# Shaping a nanobody interface against NifU

The target was a bacterial protein of the group "nitrogen fixation protein NifU and related proteins".

Target sequence: MIDDLRELYQEVILDHGKNPRNFRHPDDANREAKGENPMCGDRFMVYLTLKDGVVDDVAFQGRGCAISTASASMMTELVHGKTAEEAETLFHAFHELCTQDEPDIPEGVDDETMEKLMVMSGVRQFPVRVKCATLAWHAMNAALHGEATASSDQY

Starting nanobody, numbered sequentially rather than by an antibody scheme: QVQLVESGGGSVQAGGSLRLSCAASGYTFSDLVMGWFRQAPGKEREGVAALPVLIRRAYYADSVKGRFTVSLDNAKNTVYLQMNSLKPEDTALYYCAAFLIGAALYPDSDGDLYWGQGTQVTVSA

This is the structural model for those sequences.
Amino acid sequence: MIDDLRELYQEVILDHGKNPRNFRHPDDANREAKGENPMCGDRFMVYLTLKDGVVDDVAFQGRGCAISTASASMMTELVHGKTAEEAETLFHAFHELCTQDEPDIPEGVDDETMEKLMVMSGVRQFPVRVKCATLAWHAMNAALHGEATASSDQY
Amino acid sequence: QVQLVESGGGSVQAGGSLRLSCAASGYTFSDLVMGWFRQAPGKEREGVAALPVLIRRAYYADSVKGRFTVSLDNAKNTVYLQMNSLKPEDTALYYCAAFLIGAALYPDSDGDLYWGQGTQVTVSA
């Protein structure tokens, strides 16, 4: 129980930072957005394939620190197969976990998904790292709304 | 670096109730997953409940679901285990345990599980 959560949280950050999932430029994306963090130089493109309101494919490319790369990698696994509405809900939940001491989390997020979202919640203590952890998620949300760039400076 | 102090153990008759407390210090309380383990004589230690403080979604072992409830007090950095409808088989040494969420994000953390000293719960028939 608690040992399983501890093992999950330690392995996920290191593994996804070193071996990012969905790190590719797909030919068939119908949405894309760029996220830039001028403070640390992180730059990501997020690519979505939306079919009938569902995220059928999600990928990313770019460069960043281990935290931003791990977060982007985890994001692609969490939002794949979700509706656009569900993906946006996960973005807001993740942002709350990374920024708020009392996050407002919707009840529709299952326990397995919450466990994975919480992995990065410790960035709350490090404001520069909050921008790293949230960058790809901001780009994903911008792509969901048909916007070409994420507004990272507002978060 | 997390320090945990349990209290609230004791003896009770079957069907009774007890409330255990565990106060945490050394890190920001909302960054912890807090939990309870127990070990009965001659048995292996088993997990009882876990609570990520930030989201307050508690997890319970099947053997205690519906009888035990985890709660917290942020002002006191304390988690509680309310144990109702106690049975003789709940007799054990109860341990508070904790770990830091995302320990890899903290330069001074090794991600270890921290343990309290344990508090005895005895349920007589």
């Amino acid at each position: 129980m608690i040992d399983d959560l501890r093992e999950l949280y330690q392995e996920v950050i290191l593994d996804h930072g070193k071996n990012p999932r969905n790190f590719r430029h797909p030919d068939d994306a119908n949405r894309e957005a760029k996220g830039e963090n001028p403070m640390c130089g992180d730059r990501f493109m997020v690519y979505l394939t939306l079919k009938d309101g569902v995220v059928d494919d999600v990928a990313f490319q770019g460069r960043g620190c281990a935290i931003s790369t791990a977060s982007a990698s985890m994001m692609t696994e969490l939002v794949h197969g979700k509706t656009a509405e569900e993906a946006e809900t996960l973005f807001h939940a993740f942002h709350e976990l990374c920024t708020q001491d009392e996050p407002d989390i919707p009840e529709g997020v299952d326990d397995e998904t919450m466990e994975k979202l919480m992995v990065m919640s410790g960035v709350r203590q490090f404001p520069v790292r909050v921008k790293c952890a949230t960058l790809a998620w901001h780009a994903m949300n911008a792509a969901l709304h048909g916007e070409a760039t994420a507004s990272s400076d507002q978060y | 670096q997390v320090q945990l102090v349990e209290s609230g153990g004791g003896s009770v008759q079957a069907g009774g109730s007890l409330r255990l407390s565990c106060a945490a210090s050394g890190y920001t309380f909302s960054d912890l997953v807090m939990g309870w383990f127990r070990q009965a004589p001659g048995k292996e230690r088993e997990g009882v409940a876990a609570l990520p403080v930030l989201i307050r979604r508690a997890y319970y072992a099947d053997s205690v679901k519906g009888r035990f409830t985890v709660s917290l007090d942020n002002a006191k950095n304390t988690v509680y285990l309310q144990m109702n409808s106690l049975k003789p088989e709940d007799t054990a040494l109860y341990y508070c345990a904790a770990f830091l969420i995302g320990a890899a994000l903290y330069p001074d953390s090794d991600g270890d599980l921290y343990w309290g000293q344990g508090t005895q719960v005895t349920v007589s028939a």

All structures and binding outcomes described here were predicted by computation, not measured.

## CDR3 and the neighboring CDR1 surface

The first candidate carried L105P+D110E+L113H, all in CDR3. Leu105 lay against the target's Ile13, Ile67, Met120, Gly122 and Val123, and its backbone hydrogen-bonded to target Arg129. Asp110 had no stable partner, while Leu113 touched target Ile2 and Arg6.

Predicted affinity was far lower, so the starting design remained the parent, the best design so far and the basis for the next candidate. No reliable binding pose emerged. Proline may have distorted the loop, or histidine may have suited Ile2 poorly, but the effects could not be separated.

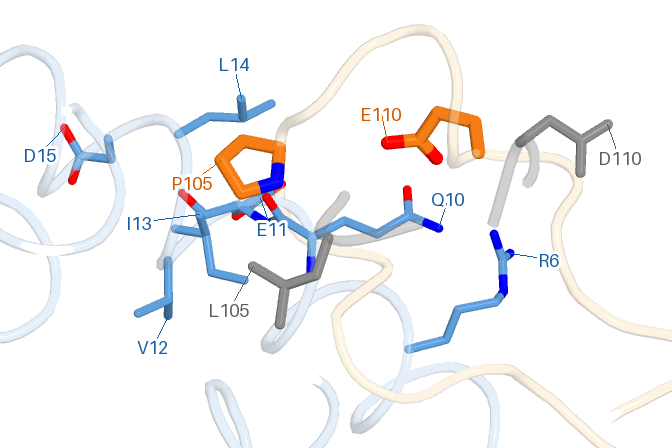
L105P and D110E laid onto the parent's pose near target Arg6 and Gln10 through Asp15, with old side chains gray, new ones orange and target residues blue. In every panel, a dashed line is a polar contact in that particular model; the text follows the consensus of the predictions, so the two can differ.

G102Y+A104G+L105I altered the same leucine and two small CDR3 residues. Gly102 only grazed target Tyr9, Ile13 and Val119, and Ala104 grazed Ile13. Predicted affinity was essentially unchanged, and the parent was kept.

In a shifted pose, Tyr102 rested on target Gly122 and hydrogen-bonded to Gln125, while Ile105 met target Gln10, Ile13 and Val119. The binder's Ser30 and Asp31 lost their hydrogen bonds to target Arg124 and Gln125, so gains and losses may have cancelled.

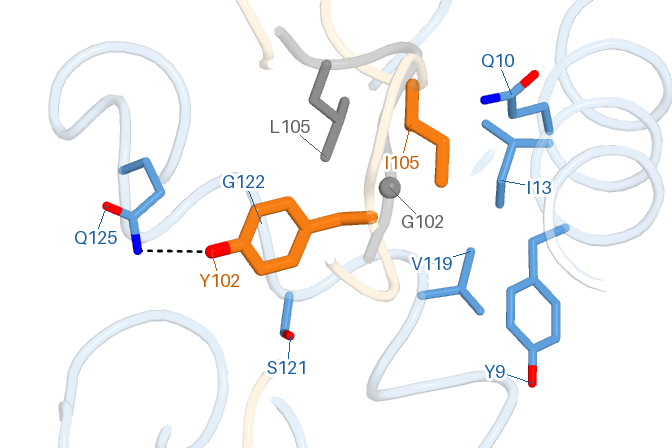
L105I and G102Y among target Tyr9, Gln10, Ile13, Val119, Gly122 and Gln125.

In CDR1, V33W replaced a valine that touched target Ile2 and Tyr9. The calculation strongly disfavored this candidate and could not place it on the target with confidence. Both side chains are hydrophobic, so the likely problem was size: an indole needs much more room than valine.

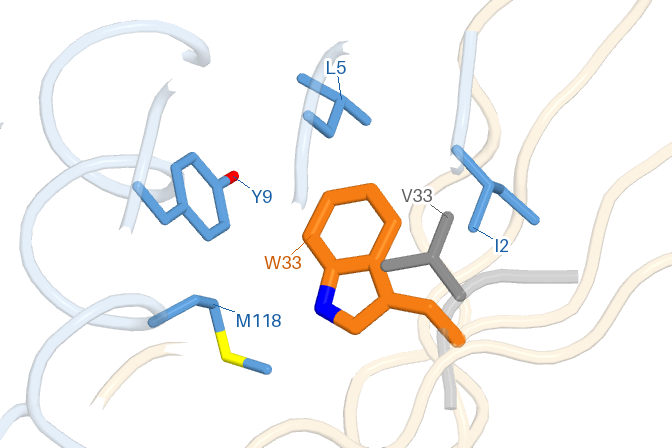
V33W beside target Ile2, Leu5, Tyr9 and Met118.

F99W changed the CDR3 phenylalanine that lay across Ile2, Leu5, Arg6 and Tyr9 in the target's helical N-terminal region. It was predicted to bind worse. With no dependable pose, its new contacts were unknown, but a site that fitted a phenyl ring plausibly had trouble accommodating two fused rings.

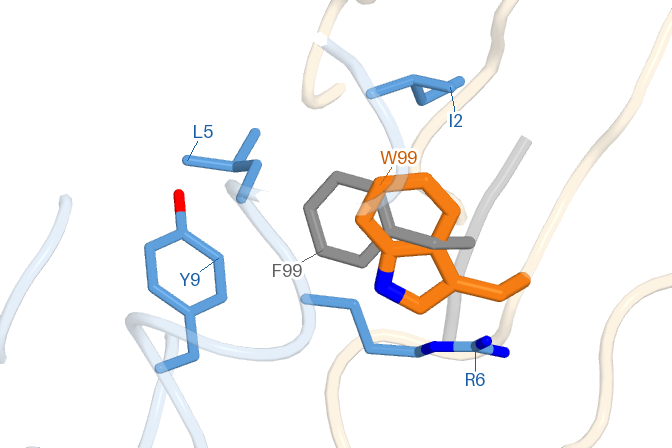
F99W with target Ile2, Leu5, Arg6 and Tyr9.

Y106F removed the hydroxyl from a CDR3 tyrosine that contacted target Gln125 and Phe126. Predicted affinity increased, and this candidate became the parent.

Phe106 stayed on target Phe126 and exchanged Gln125 for Ile67. These more hydrophobic surroundings probably suited a ring without a hydroxyl, which is costly to bury unless it finds a partner. Elsewhere, binder Tyr27 reached target Gln125, and binder Ser30 moved its hydrogen bond from target Arg124 to the backbone of Asp101.

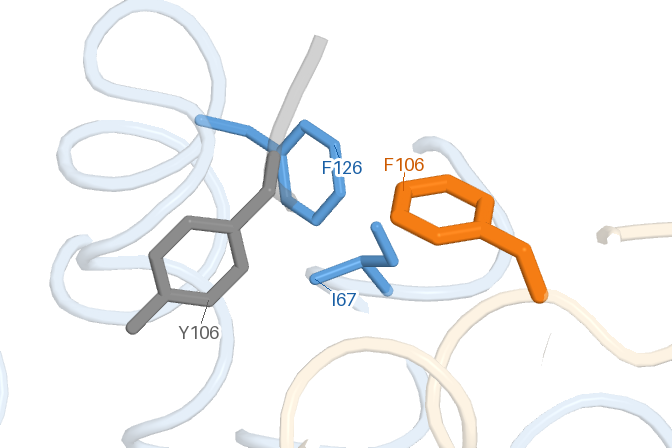
Y106F near target Ile67 and Phe126, with the earlier binder laid onto the new pose.

## Around the target's Glu115 to Gln125 stretch

Y59N shortened a CDR2 tyrosine that, in the new parent, leaned on target Leu5 and hydrogen-bonded to Glu115. The substitution was predicted to diminish binding. Asn59 merely brushed target Met1, and the recently gained contacts of binder Tyr27 and Ser30 disappeared. Asparagine can form hydrogen bonds, but it apparently lacked the reach and surface to replace the ring.

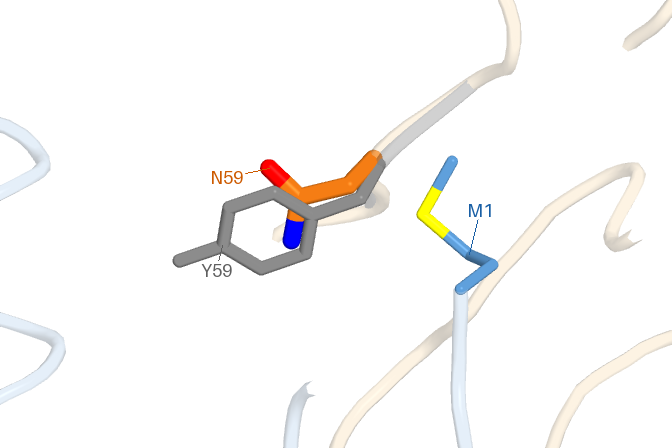
Y59N near target Met1, with the parent laid onto the new pose.

G102D put a carboxylate on the CDR3 glycine, which now lay at the fringe of target Gly122, Gln125 and Phe126. Predicted affinity decreased sharply, and no convincing pose was found. Size alone seemed an unlikely cause, since tyrosine had been tolerated here alongside other substitutions. Placing a charge at the interface without a compensating partner was a more plausible one.

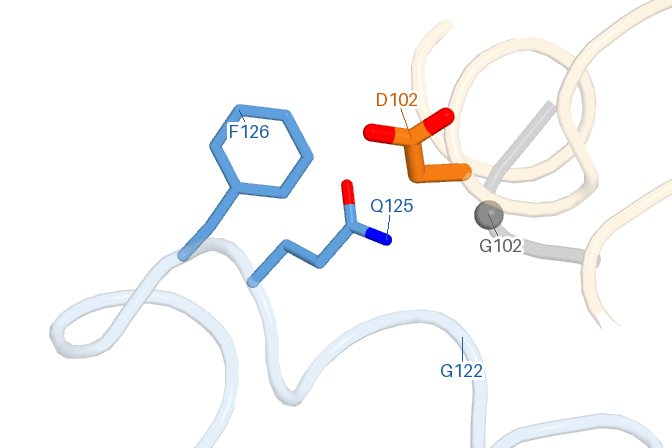
G102D beside target Gly122, Gln125 and Phe126.

D31H+L54I+L105G involved all three binding loops. Asp31 formed a salt bridge with target Arg124 and touched Gln125. Leu54 contacted target Leu97, Pro103 and Met118, and Leu105 covered target Ile13, Met120, Gly122 and Val123. The candidate was predicted to bind about as well as the parent, which stayed in place.

The pose shifted, bringing His31 onto target Met118 and Ile54 onto target Met114, Glu115 and Met118, while Gly105 made little contact. Binder Arg57 gained a salt bridge with target Glu112. The rearrangement may have offset the losses, so the result did not show that the old side chains were idle.

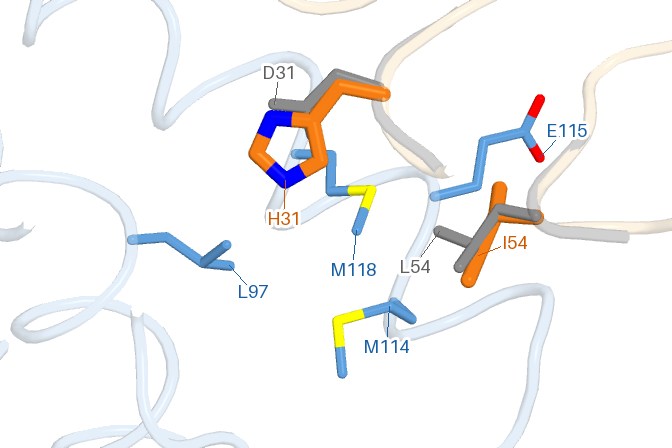
L54I and D31H near target Leu97, Met114, Glu115 and Met118, with the parent laid onto the new pose.

## CDR1 and CDR3 near target Arg124 and Gln125

S30R replaced the CDR1 serine that hydrogen-bonded to the backbone of target Asp101. It was predicted to boost binding and was carried forward with Y106F.

Arg30 hydrogen-bonded to the backbones of target Leu97 and Gln100, where a helix gave way to a loop, and lay along Pro103 and Arg124. Arginine is long and can donate hydrogen bonds to several carbonyls at once, which probably outweighed the repulsion from nearby target Arg124.

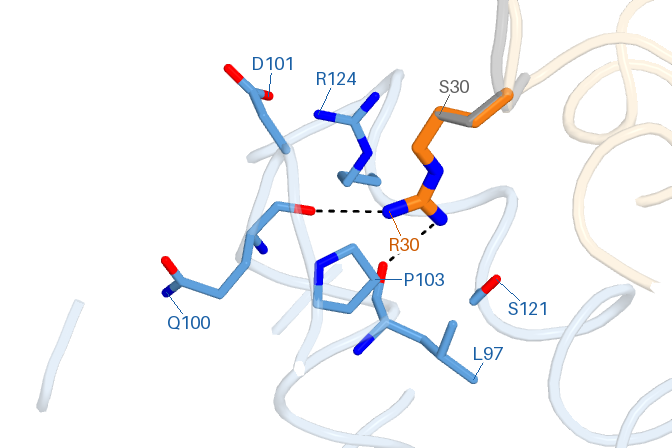
S30R among target Leu97, Gln100, Asp101, Pro103 and Arg124.

T28N+D110E+G111P combined one CDR1 substitution with two in CDR3. Thr28 grazed target Arg124, Asp110 had no lasting contact, and the Gly111 backbone hydrogen-bonded to target Arg6. The calculation favored this candidate, making it the new parent.

The new residues did little directly: Asn28 skimmed target Asp101 and Arg124, Glu110 skimmed target Gln125, and Pro111 lost the hydrogen bond. However, binder Ile101, Leu105 and Ser109 gained contacts with target Gly122, Ile67 and Phe126, respectively, although Ile101 left target Tyr9. CDR3 may have settled into a better-fitting shape, but no single substitution could be credited.

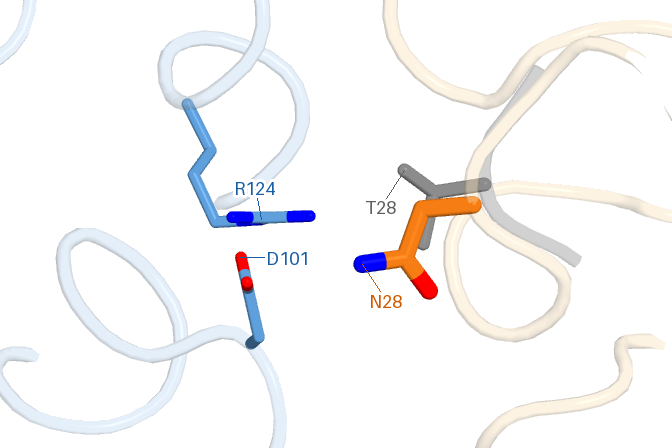
T28N beside target Asp101 and Arg124.

D31L exchanged the CDR1 aspartate, still paired with target Arg124, for a nonpolar residue of similar shape. This candidate was predicted to bind far worse. Leu31 touched target Met118, the salt bridge was gone, and binder Arg30 lost its hydrogen bonds to target Leu97 and Gln100.

The aspartate probably helped the two arginines sit close together by balancing their charge. That would also fit the tolerance of histidine here in an earlier combination, before Arg30 was present.

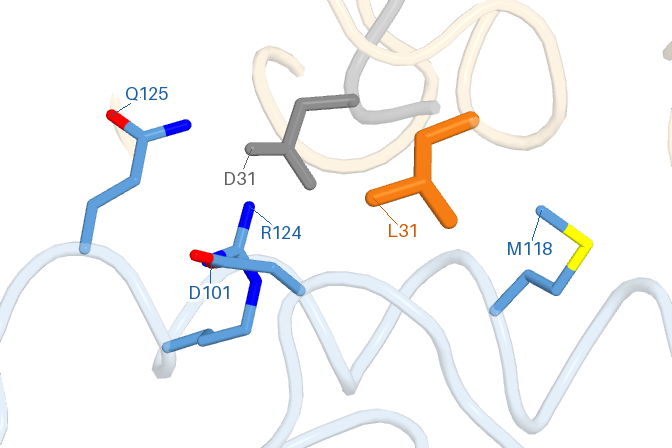
D31L with target Asp101, Met118, Arg124 and Gln125.

L100P altered a CDR3 leucine that rested against target Gln125. Predicted affinity was much lower. Pro100 scarcely reached that glutamine, and binder Arg30 traded its bonds to target Leu97 and Gln100 for a hydrogen bond to Asp101 and a salt bridge with Glu102. Proline's smaller surface and restricted backbone may have disturbed the fit well beyond its own position.

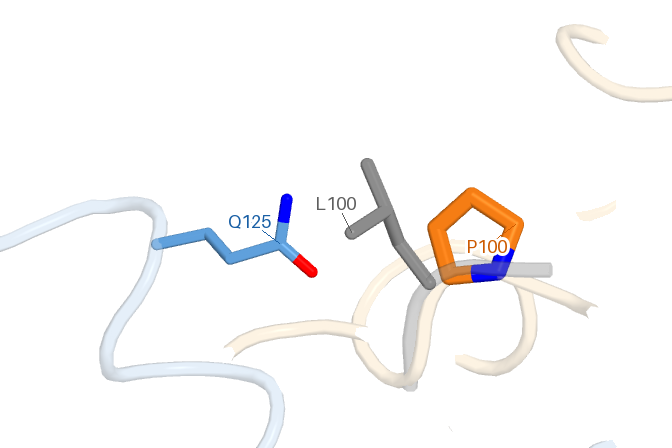
L100P next to target Gln125.

## CDR2 and the surrounding loops

In P52I+R56K+D108N, only the CDR2 proline had a regular partner, target Met118. Neither Arg56 in CDR2 nor Asp108 in CDR3 held a consistent contact. The combination was heavily disfavored by the calculation.

Ile52 still met target Met118, and Lys56 and Asn108 remained unengaged, yet binder Arg30 again moved from target Leu97 and Gln100 to Asp101 and Glu102. Contacts at the substituted positions did not explain the result, which suggested an indirect effect.

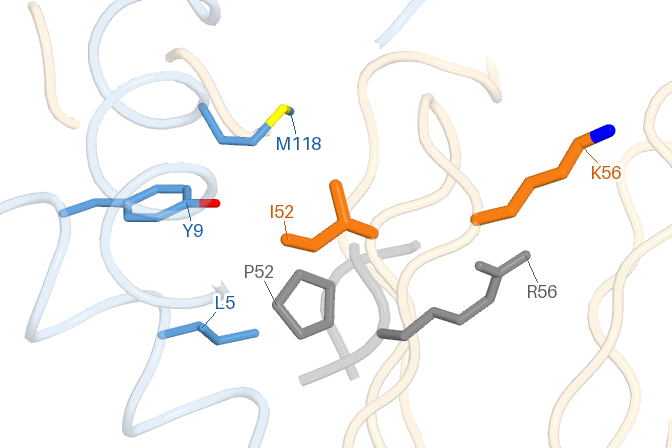
P52I and R56K with target Leu5, Tyr9 and Met118.

P52I alone isolated the change at the proline that touched target Met118. Predicted affinity decreased, though less than for the combination. Ile52 kept that contact, but binder Ile55 came away from target Glu115 and Met118, and binder Tyr59 lost its hydrogen bond to Glu115. The proline probably held CDR2 in a shape that positioned these neighbors.

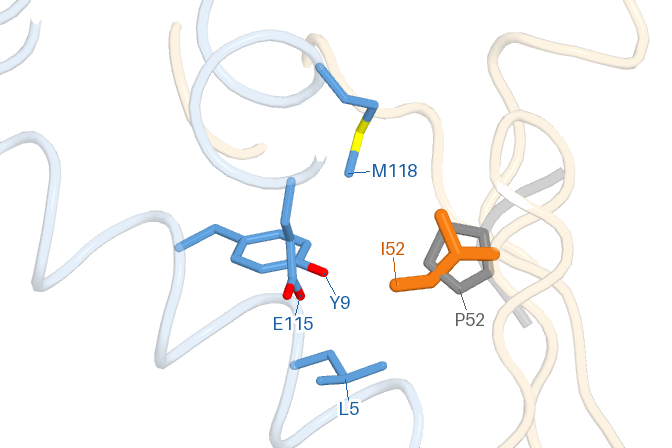
P52I near target Leu5, Tyr9, Glu115 and Met118.

D31L+R56K+D108N replaced the salt-bridge partner of target Arg124 together with the two binder residues that lacked stable contacts. It was predicted to diminish binding greatly, and the parent was retained. Leu31 lay against target Arg124 without being able to balance its charge, and binder Arg30 once more lost its bonds to target Leu97 and Gln100. D31L alone had produced a similar outcome, so the contribution of the other two substitutions remained uncertain.

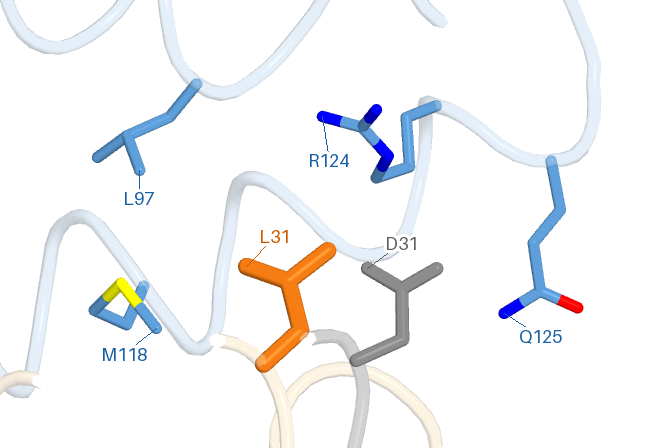
D31L among target Leu97, Met118, Arg124 and Gln125.

## The whole interface

The best design carried T28N+S30R+Y106F+D110E+G111P. It was predicted to bind far better than the starting nanobody, and its interface was modelled with confidence.

Final sequence: QVQLVESGGGSVQAGGSLRLSCAASGYNFRDLVMGWFRQAPGKEREGVAALPVLIRRAYYADSVKGRFTVSLDNAKNTVYLQMNSLKPEDTALYYCAAFLIGAALFPDSEPDLYWGQGTQVTVSA

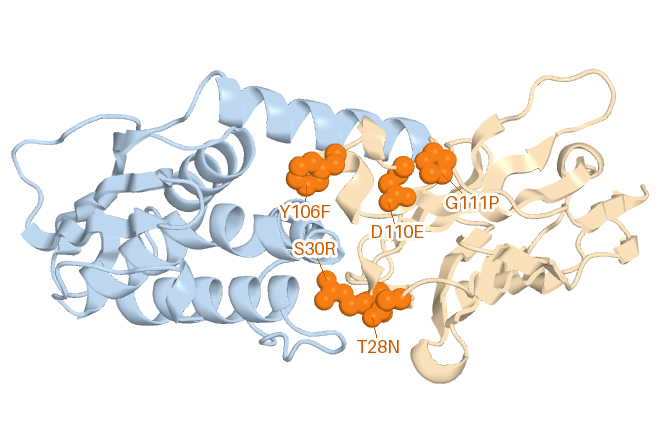
The final complex, with the target pale blue, the binder pale orange and the side chains that differ from the start shown as orange spheres.

The predictions favored a binder that covered the target's hydrophobic surfaces with side chains of the right size. Binder Val33, Phe37, Phe99 and Leu113 gathered around target Ile2, while binder Pro52, Leu54, Ile55 and Ile101 surrounded target Met118. Binder Leu105 and Phe106 shared target Ile67, with phenylalanine preferred over tyrosine at 106. Position 105 accepted isoleucine or glycine in combinations that shifted the pose.

Among polar contacts, the calculation favored arginine at binder position 30 to reach the target backbone, aspartate at 31 to pair with target Arg124, and tyrosine at 59 to span target Leu5 and Glu115. Binder Asn28, Glu110 and Pro111 were supported only as a set.

The predictions argued against tryptophan at binder positions 33 and 99, leucine at 31, isoleucine at 52, asparagine at 59 and aspartate at 102. Proline depended on its place: it was worth keeping at 52 and part of a favored combination at 111, but disfavored at 100 and suspect at 105.